Student: Which surface of this Rhodococcus SAM-dependent methyltransferase does the nanobody cover? Here are the sequences, each numbered sequentially along its chain.

Target: MDAHEWDLRYREEVPAPGSAPDPDVVEFVTALPAGRALDLGCGAGRHALWLALHAWQVHAVDFSTSALAAAVRAASPLPRATRDRLTWVDADVTTVEYRPEYDLVLVCDLHLLPESRRGLLRRAAGALRPGGTLIARTETIREEETGTHGSPCTPEELADDVRDLVTIVASRPASVETPAGIAGTGPHQPRAGALLVAFRRSVGS

Starting nanobody: QVQLVESGGGLVQVGGSLRLSCVVSGSIDSYSSLGWYRQAPGKRREMVADINPRGPEFYAGSVKGRFTISRDNAKKTSYLQMNNVKPEDTGVYYCRLLQDDIYWGQGTQVTVSS

Here is the predicted structure of the unmutated complex.
């Protein structure tokens, strides 16, 4: 099933327009066989819901009670089989123990300082089965959102956090989401975040 | 109306054991998540353990190996077995149900004394 066919079927089942999954996530996940996914920092569930609609068993973790309540409500009209594939955990993603059993781990919309980001990414890589895929993406950054340091995480900095644990597939600027029919040609466009896609090599093969 | 009632809290000696129970009254869905959270004085409420209807269980790193969460779906009950308790386990323990919304119990006090 290609991404276009996926989007057509997905469109009728998506709870709300603002809950669309990240295009980078769709691009890389569509090539994977469905399995067990861990969504770290899932927010209101845009990726978790999309994954569950596409046959993934999803464990979604976020520390925001209000975001998870919104995610649960967004899931309520979905088919029972889809809802049964979703597990929501209200926790700080850095405090939960993750077993190395996931085929896919998502770490999207990062807001962490470098040391905490490195720690979380290394825990995320450790949650993968051999051959599992890690997708990490920092959020699109505006100057007022970067704090006093002012520098967004670069693709190379993101890759460096896990380079010794994974084989890197992509390390580049994240795709910028632009509303339909509006070109991103203005002088004050949001800065793209960093994207990392990597996999954990199979042991002993 | 969904309601959660915790029981089993109390005073326990360091290194001892305690079992908490949470009974859900009302409707519980097949996809529901049952969890235990705790709040120490002056700190934020934190996840201790969570379990979905078919497993797996999730644990905070601070309690893994010492605490075990389980559920009895027929009785609509979640259990938290607390072994080898430490002073930092002191706090109010809340049962949580996550399904069509988030439901909290009133909490049960656990106090670990040396």
């Amino acid at each position: 099933m290609d991404a276009h066919e996926w989007d057509l079927r997905y469109r009728e089942e998506v709870p709300a327009p603002g809950s669309a999954p990240d295009p980078d996530v769709v691009e890389f996940v569509t090539a994977l066989p469905a399995g067990r996914a861990l969504d770290l920092g899932c927010g209101a569930g845009r990726h978790a819901l999309w994954l569950a609609l596409h046959a993934w068993q999803v464990h979604a973790v976020d520390f925001s009670t209000s975001a998870l309540a919104a995610a649960v409500r967004a899931a309520s009209p979905l088919p029972r089989a889809t809802r049964d594939r979703l597990t929501w955990v209200d926790a700080d993603v850095t405090t939960v123990e993750y077993r190395p059993e996931y085929d896919l781990v998502l770490v999207c919309d990062l807001h962490l300082l470098p040391e905490s980001r490195r720690g979380l990414l290394r825990r995320a890589a450790g949650a993968l089965r051999p051959g599992g895929t890690l997708i990490a993406r920092t959020e699109t950054i505006r100057e007022e959102e970067t704090g006093t340091h002012g520098s967004p995480c670069t693709p190379e900095e993101l890759a460096d956090d896990v380079r010794d644990l994974v084989t890197i597939v992509a390390s580049r600027p994240a795709s910028v989401e632009t509303p339909a029919g509006i070109a991103g040609t203005g002088p004050h466009q949001p800065r793209a975040g960093a994207l990392l896609v990597a996999f954990r090599r199979s042991v002993g093969s | 109306q969904v309601q959660l009632v915790e029981s089993g809290g109390g005073l326990v000696q360091v290194g001892g054991s305690l079992r908490l129970s949470c009974v859900v009254s009302g409707s519980i869905d097949s996809y529901s998540s049952l969890g235990w959270y705790r709040q120490a004085p002056g700190k934020r409420r934190e996840m201790v353990a969570d379990i979905n209807p078919r497993g797996p269980e999730f644990y905070a790193g601070s309690v893994k190996g010492r605490f075990t969460i389980s559920r009895d779906n027929a009785k609509k009950t979640s259990y938290l077995q607390m072994n080898n308790v430490k002073p930092e386990d002191t706090g109010v323990y809340y049962c949580r149900l996550l399904q069509d919304d988030i439901y909290w119990g009133q909490g049960t006090q656990v106090t670990v004394s040396s």

Tutor: It covers strands bearing the target's His59, Thr87, Trp88 and Val89, a neighboring helix around Ala69 and Val72, and the stretch from Thr95 to Glu97. All structures and binding outcomes here are computed rather than measured. Each variant is compared with the template, the best design so far.

Student: In the binder's CDR2, Pro56 rests against the target's His59. What does Pro56Leu do?

Tutor: It is predicted to diminish binding sharply, and the nanobody has no reliable placement on the target. Proline's rigid ring may help shape this loop.

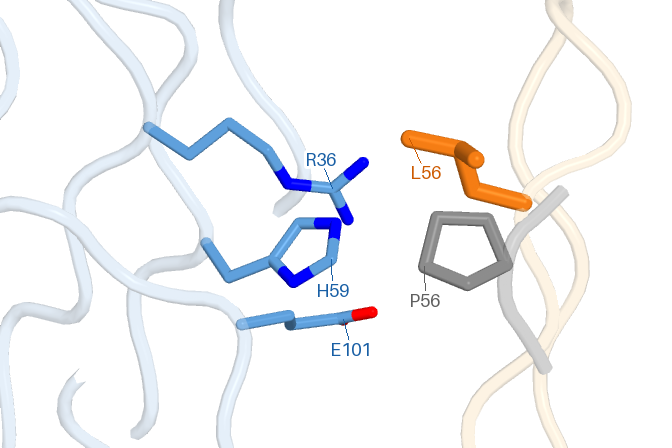
Pro56Leu near the target's Arg36, His59 and Glu101, with the old side chain gray, the new one orange and target residues blue. Only one of the repeated predictions is pictured each time, with dashes for its possible hydrogen bonds; the description keeps to bonds found in a majority of the models.

Student: The binder's Asn52 in CDR2 hydrogen-bonds to the target's Thr87, and Ile102 in CDR3 touches Thr65 and Ala69. What about Asn52Pro with Ile102Phe?

Tutor: The pair is predicted to boost binding and becomes the template. Pro52 gives up the hydrogen bond but lies against both His59 and Thr87, while Phe102 extends its reach to Leu68 and Asp90. Broader nonpolar contact may explain the gain, though neither replacement can be credited alone.

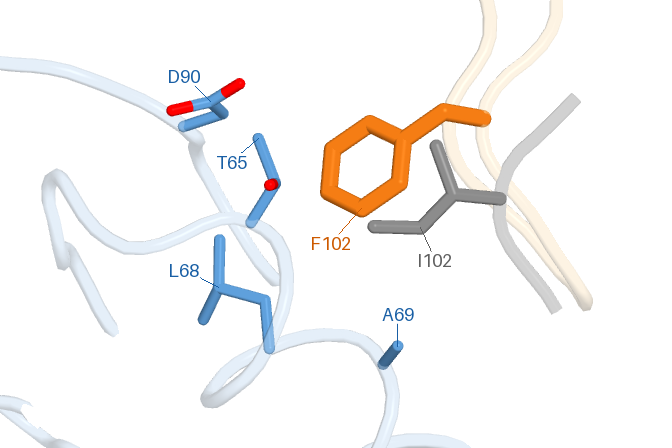
Ile102Phe beside the target's Thr65, Leu68, Ala69 and Asp90.

Student: With that ring against the target's helix and Asp90, how does Phe102Val fare?

Tutor: It comes out behind in the prediction. Val102 makes no lasting contact, probably because it is too short to reach the helix.

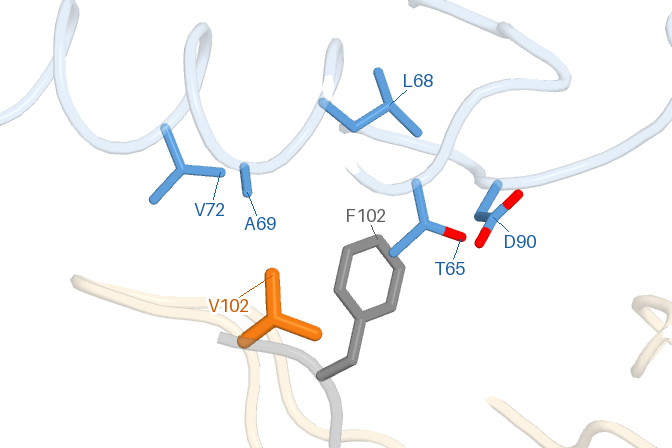
Phe102Val with the target's Thr65, Leu68, Ala69, Val72 and Asp90.

Student: Suppose Pro52Leu and Phe102Lys come together, replacing the rings at the target's His59 and Thr87 and at its helix?

Tutor: The calculation strongly disfavors that and finds no dependable binding position. Leucine may distort CDR2, or lysine's charge may suit the largely nonpolar helix patch poorly; this variant cannot separate the two.

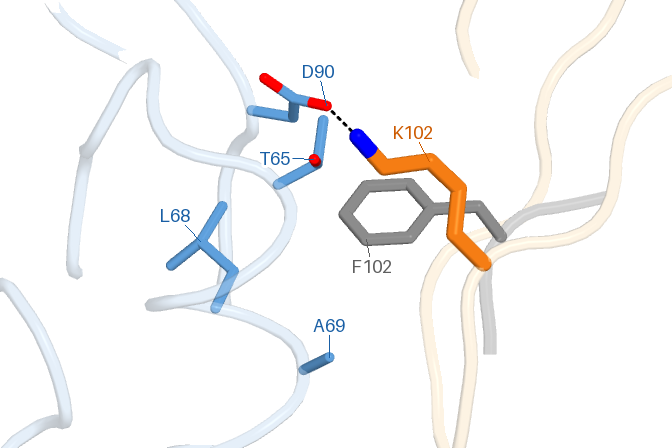
Phe102Lys near the target's Thr65, Leu68, Ala69 and Asp90.

Student: The binder's Phe58 in CDR2 sits among the target's Leu38, His59, Val89, Val96 and Tyr98. What happens with Phe58Asp?

Tutor: A much weaker binder is expected, with no trustworthy docked arrangement. Aspartate would leave this mostly hydrophobic pocket underfilled and put a charge where water is scarce.

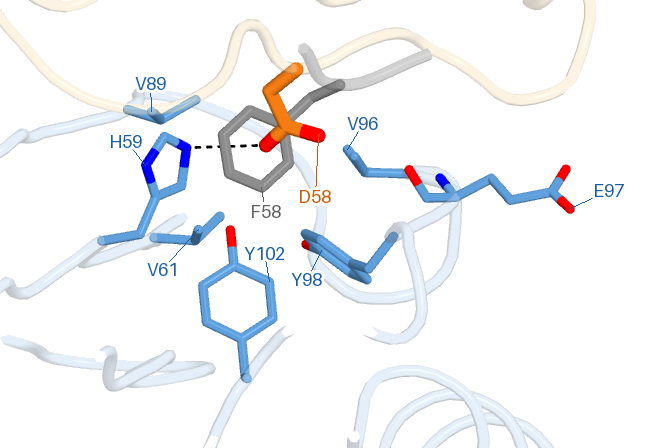
Phe58Asp amid the target's His59, Val89, Val96 and Tyr98.

Student: Also in CDR2, Arg54 hydrogen-bonds through its backbone to the target's His59, and bonds to the backbone of Asp84. And Arg54Leu?

Tutor: That is predicted to diminish binding. Leu54 holds neither bond, and the binder's Pro56 loses touch with Glu101. Losing even the backbone bond suggests that the loop shifts.

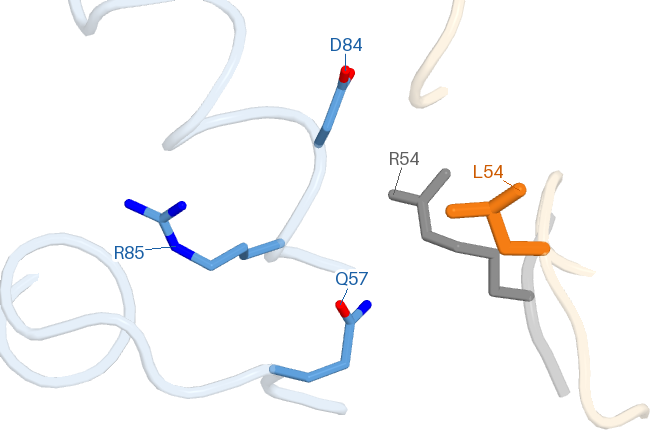
Arg54Leu near the target's Gln57, Asp84 and Arg85.

Student: The binder's Asp100 in CDR3 only grazes the target's Val72. Does Asp100Pro matter?

Tutor: The calculation disfavors it. Pro100 is just as peripheral, but the binder's Phe102 loses Thr65 and its Asp50 loses Val89. Proline may constrain CDR3 in a way that disturbs contacts elsewhere.

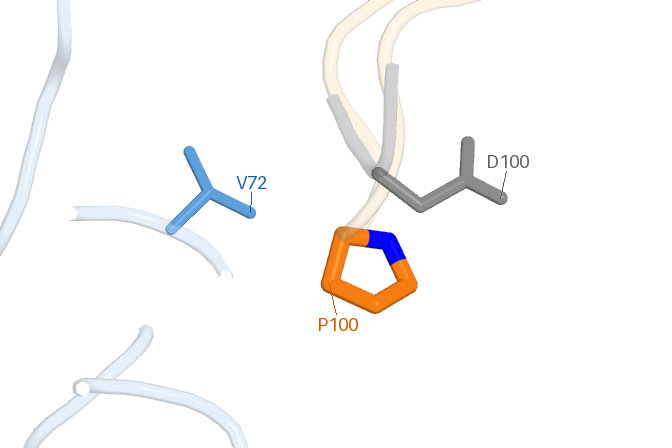
Asp100Pro beside the target's Val72.

Student: The binder's Glu57 in CDR2 forms a salt bridge with the target's Arg99, and Phe58 occupies the pocket. What of Glu57Asp with Phe58Tyr?

Tutor: This variant is expected to be a weaker binder. Asp57 hardly reaches Arg99, while Tyr58 gains hydrogen bonds to His59 and Tyr102 but loses Leu38. Either replacement could be responsible.

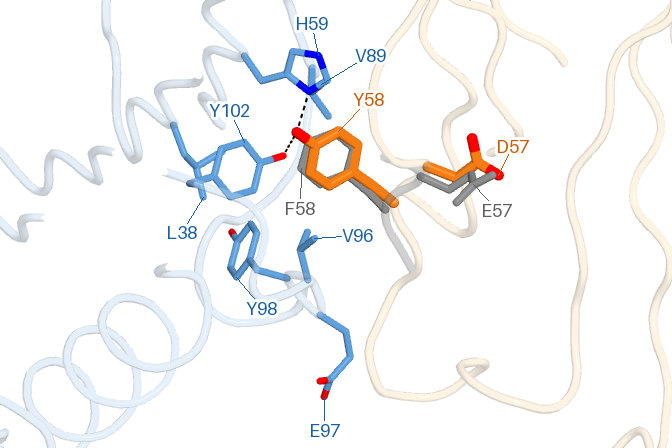
Phe58Tyr and Glu57Asp, with the target's Leu38, His59, Val89, Val96, Tyr98 and Tyr102.

Student: Back at the binder's Pro52, against the target's His59 and Thr87, how does Pro52Glu do?

Tutor: It comes out far behind in the prediction. Glu52 hydrogen-bonds to Thr87 but leaves His59, and the binder's Asp50, Pro56 and Phe58 lose Val89, Glu101 and Tyr98, respectively. A long, charged side chain seems to unsettle the seating of CDR2.

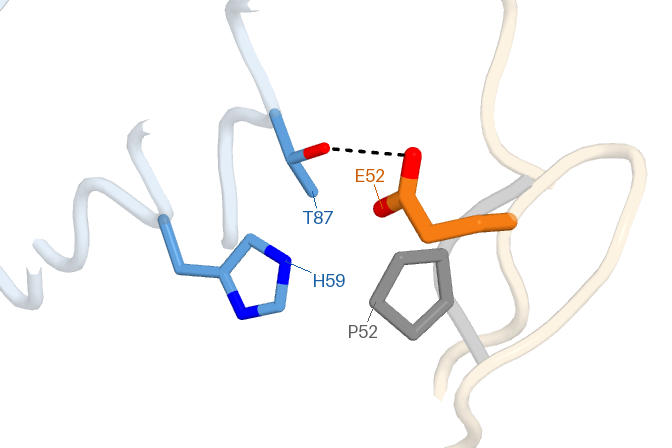
Pro52Glu beside the target's His59 and Thr87.

Student: And Glu57Asp alone, shortening the side chain that pairs with the target's Arg99?

Tutor: It is favored by the calculation and joins the template. The salt bridge fades to a glancing contact and the binder's Phe102 loses Thr65, so the contacts do not explain the gain. It does point to Tyr58 as the liability in the earlier pair, perhaps because its hydroxyl fits the pocket poorly.

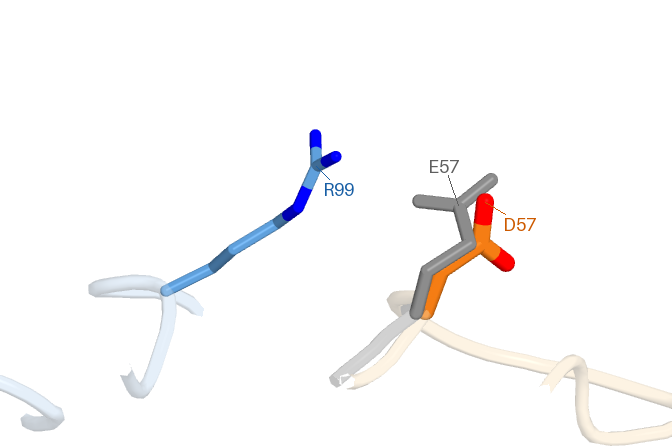
Glu57Asp beside the target's Arg99.

Student: In CDR1, Tyr31 hydrogen-bonds to the target's Arg83 and touches Asp84, while Ser33 brushes Thr87 and Trp88. What about Tyr31Lys with Ser33Val?

Tutor: Together they are predicted to diminish binding greatly. Val33 meets Thr87, but Lys31 puts a positive charge near Arg83, and the binder's Arg54 loses its bond to Asp84. Repulsion is a plausible cause, though valine may contribute.

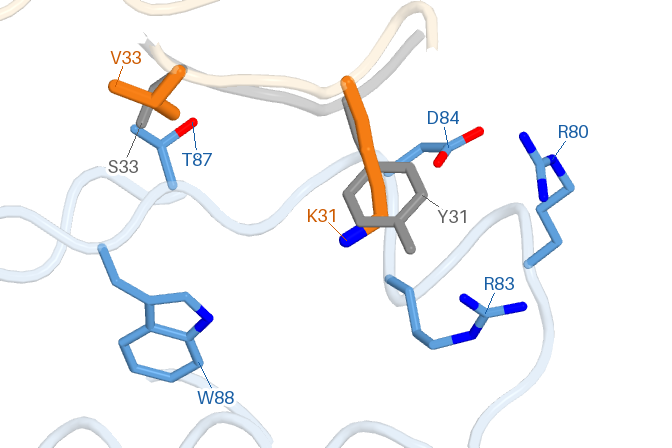
Tyr31Lys and Ser33Val near the target's Arg80, Arg83, Asp84, Thr87 and Trp88.

Student: The binder's Pro56 now touches the target's Arg36, His59, Arg99, Glu101 and Tyr102, and Leu98 in CDR3 touches Trp88. How does Pro56Leu fare with Leu98Tyr?

Tutor: The prediction puts it behind the template. Tyr98 of the binder adds contact with Val72 and a hydrogen bond to Trp88, but Leu56, Pro52 and Arg54 all lose His59. That fits the idea that Pro56 shapes CDR2, although the tyrosine's own effect is unresolved.

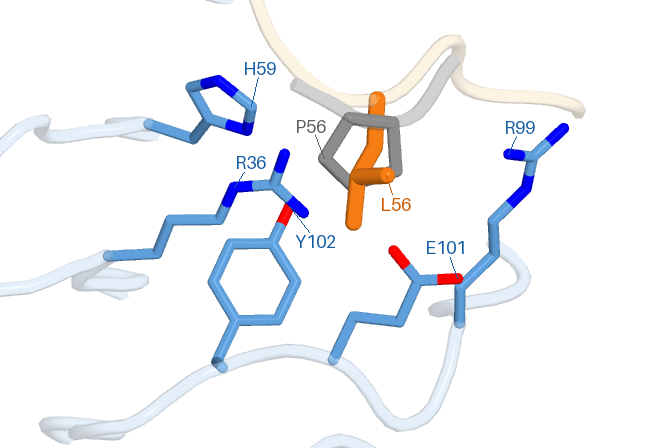
Pro56Leu among the target's Arg36, His59, Arg99, Glu101 and Tyr102.

Student: What does Arg54Lys do to the residue that bonds with the target's His59 and Asp84?

Tutor: Predicted binding is essentially unchanged, and the template keeps arginine. Lys54 retains the backbone bond to His59 but drops the one to Asp84, which the binder's Ser30 now hydrogen-bonds. Given the leucine result, a long, positive side chain may help keep this loop in place.

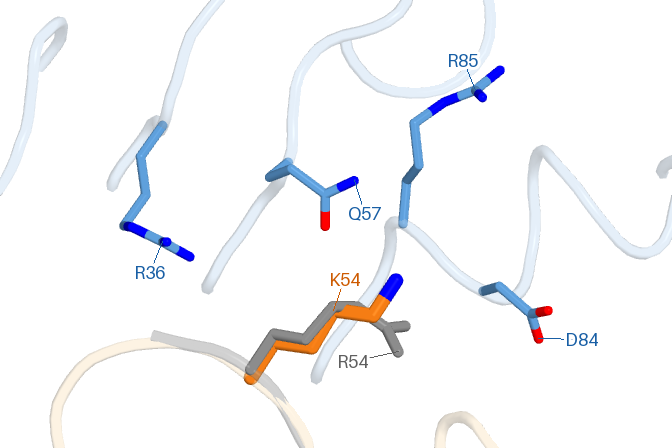
Arg54Lys near the target's Arg36, Gln57, Asp84 and Arg85.

Student: And Phe58Trp, in the target's pocket formed by Leu38, His59, Val89, Val96 and Tyr98?

Tutor: The calculation disfavors it heavily and cannot place the nanobody with confidence. Tryptophan is probably too bulky. With aspartate and tyrosine, this suggests a pocket selective for both size and polarity.

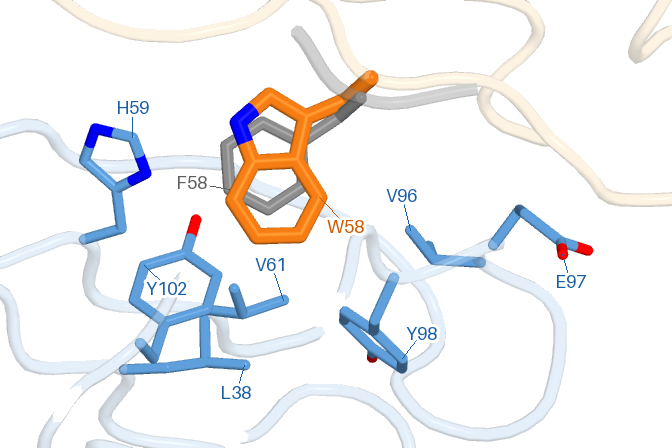
Phe58Trp amid the target's Leu38, His59, Val61, Val96 and Tyr98.

Student: The binder's Leu98 leans on the target's Trp88. What does Leu98Val give?

Tutor: It is expected to be a stronger binder and is carried into the template. Val98 still lies against Trp88, with no new partner to explain the gain. Its compact, branched shape may suit the base of CDR3.

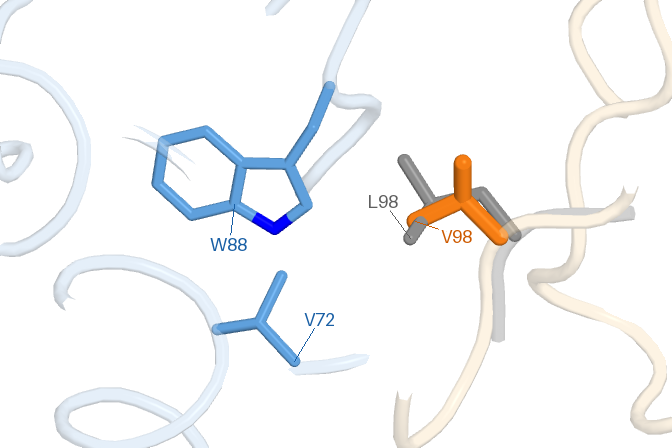
Leu98Val beside the target's Val72 and Trp88.

Student: The binder's Ser33 makes only light contact with the target's Thr87 and Trp88. What about Ser33Asp?

Tutor: It comes out about level in the prediction, so serine stays. Asp33 settles against Thr87, but the binder's Tyr31 loses Arg83, Val98 loses Trp88, and Asp29 approaches the like-charged Asp84. The gain and losses may offset each other.

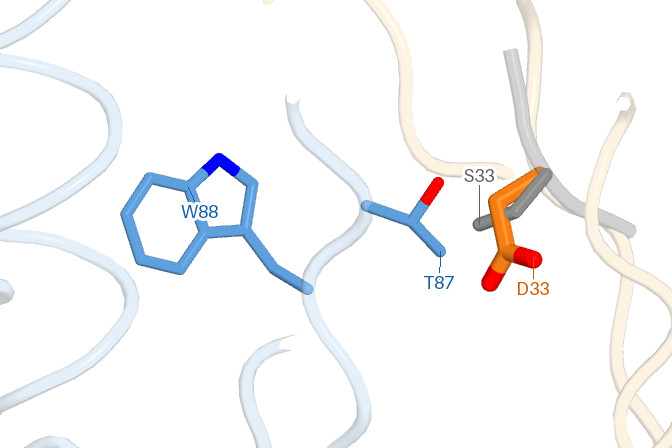
Ser33Asp beside the target's Thr87 and Trp88.

Student: Which design is best overall?

Tutor: The one with Asn52Pro, Glu57Asp, Leu98Val and Ile102Phe. It is expected to be a much stronger binder than the starting nanobody, and its interface is modelled with confidence.

Final nanobody: QVQLVESGGGLVQVGGSLRLSCVVSGSIDSYSSLGWYRQAPGKRREMVADIPPRGPDFYAGSVKGRFTISRDNAKKTSYLQMNNVKPEDTGVYYCRLVQDDFYWGQGTQVTVSS

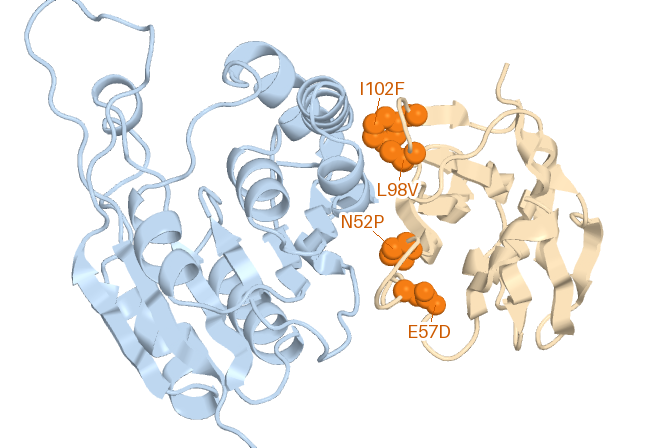
The final complex, with the target pale blue, the binder pale orange and side chains that differ from the start as orange spheres.

Student: What does this target want from a binder?

Tutor: The predictions favor an interface centered on CDR2: Phe58 in the hydrophobic pocket, Pro52 and Pro56 around the target's His59, arginine or lysine at 54, and aspartate over glutamate at 57. In CDR3 they favor compact Val98 against Trp88 and a large nonpolar ring at 102 against Leu68 and Val72. Tyr31 remains beside the target's Arg83 and Asp84.

The binder's framework adds support that these variants leave untested, with Tyr37 at the target's Asp90, Met47 at Ala91 and Val96, and Lys64 at Glu97. The backbones of the binder's Tyr59 and Gly61 also bond to those of Glu97 and Thr95.

The predictions argue against charge, extra bulk or probably a hydroxyl at 58, glutamate at 52, leucine at 54 or 56, proline at 100, valine at 102, and possibly positive charge facing Arg83. On this surface, a close fit appears to count for more than an added hydrogen bond or salt bridge.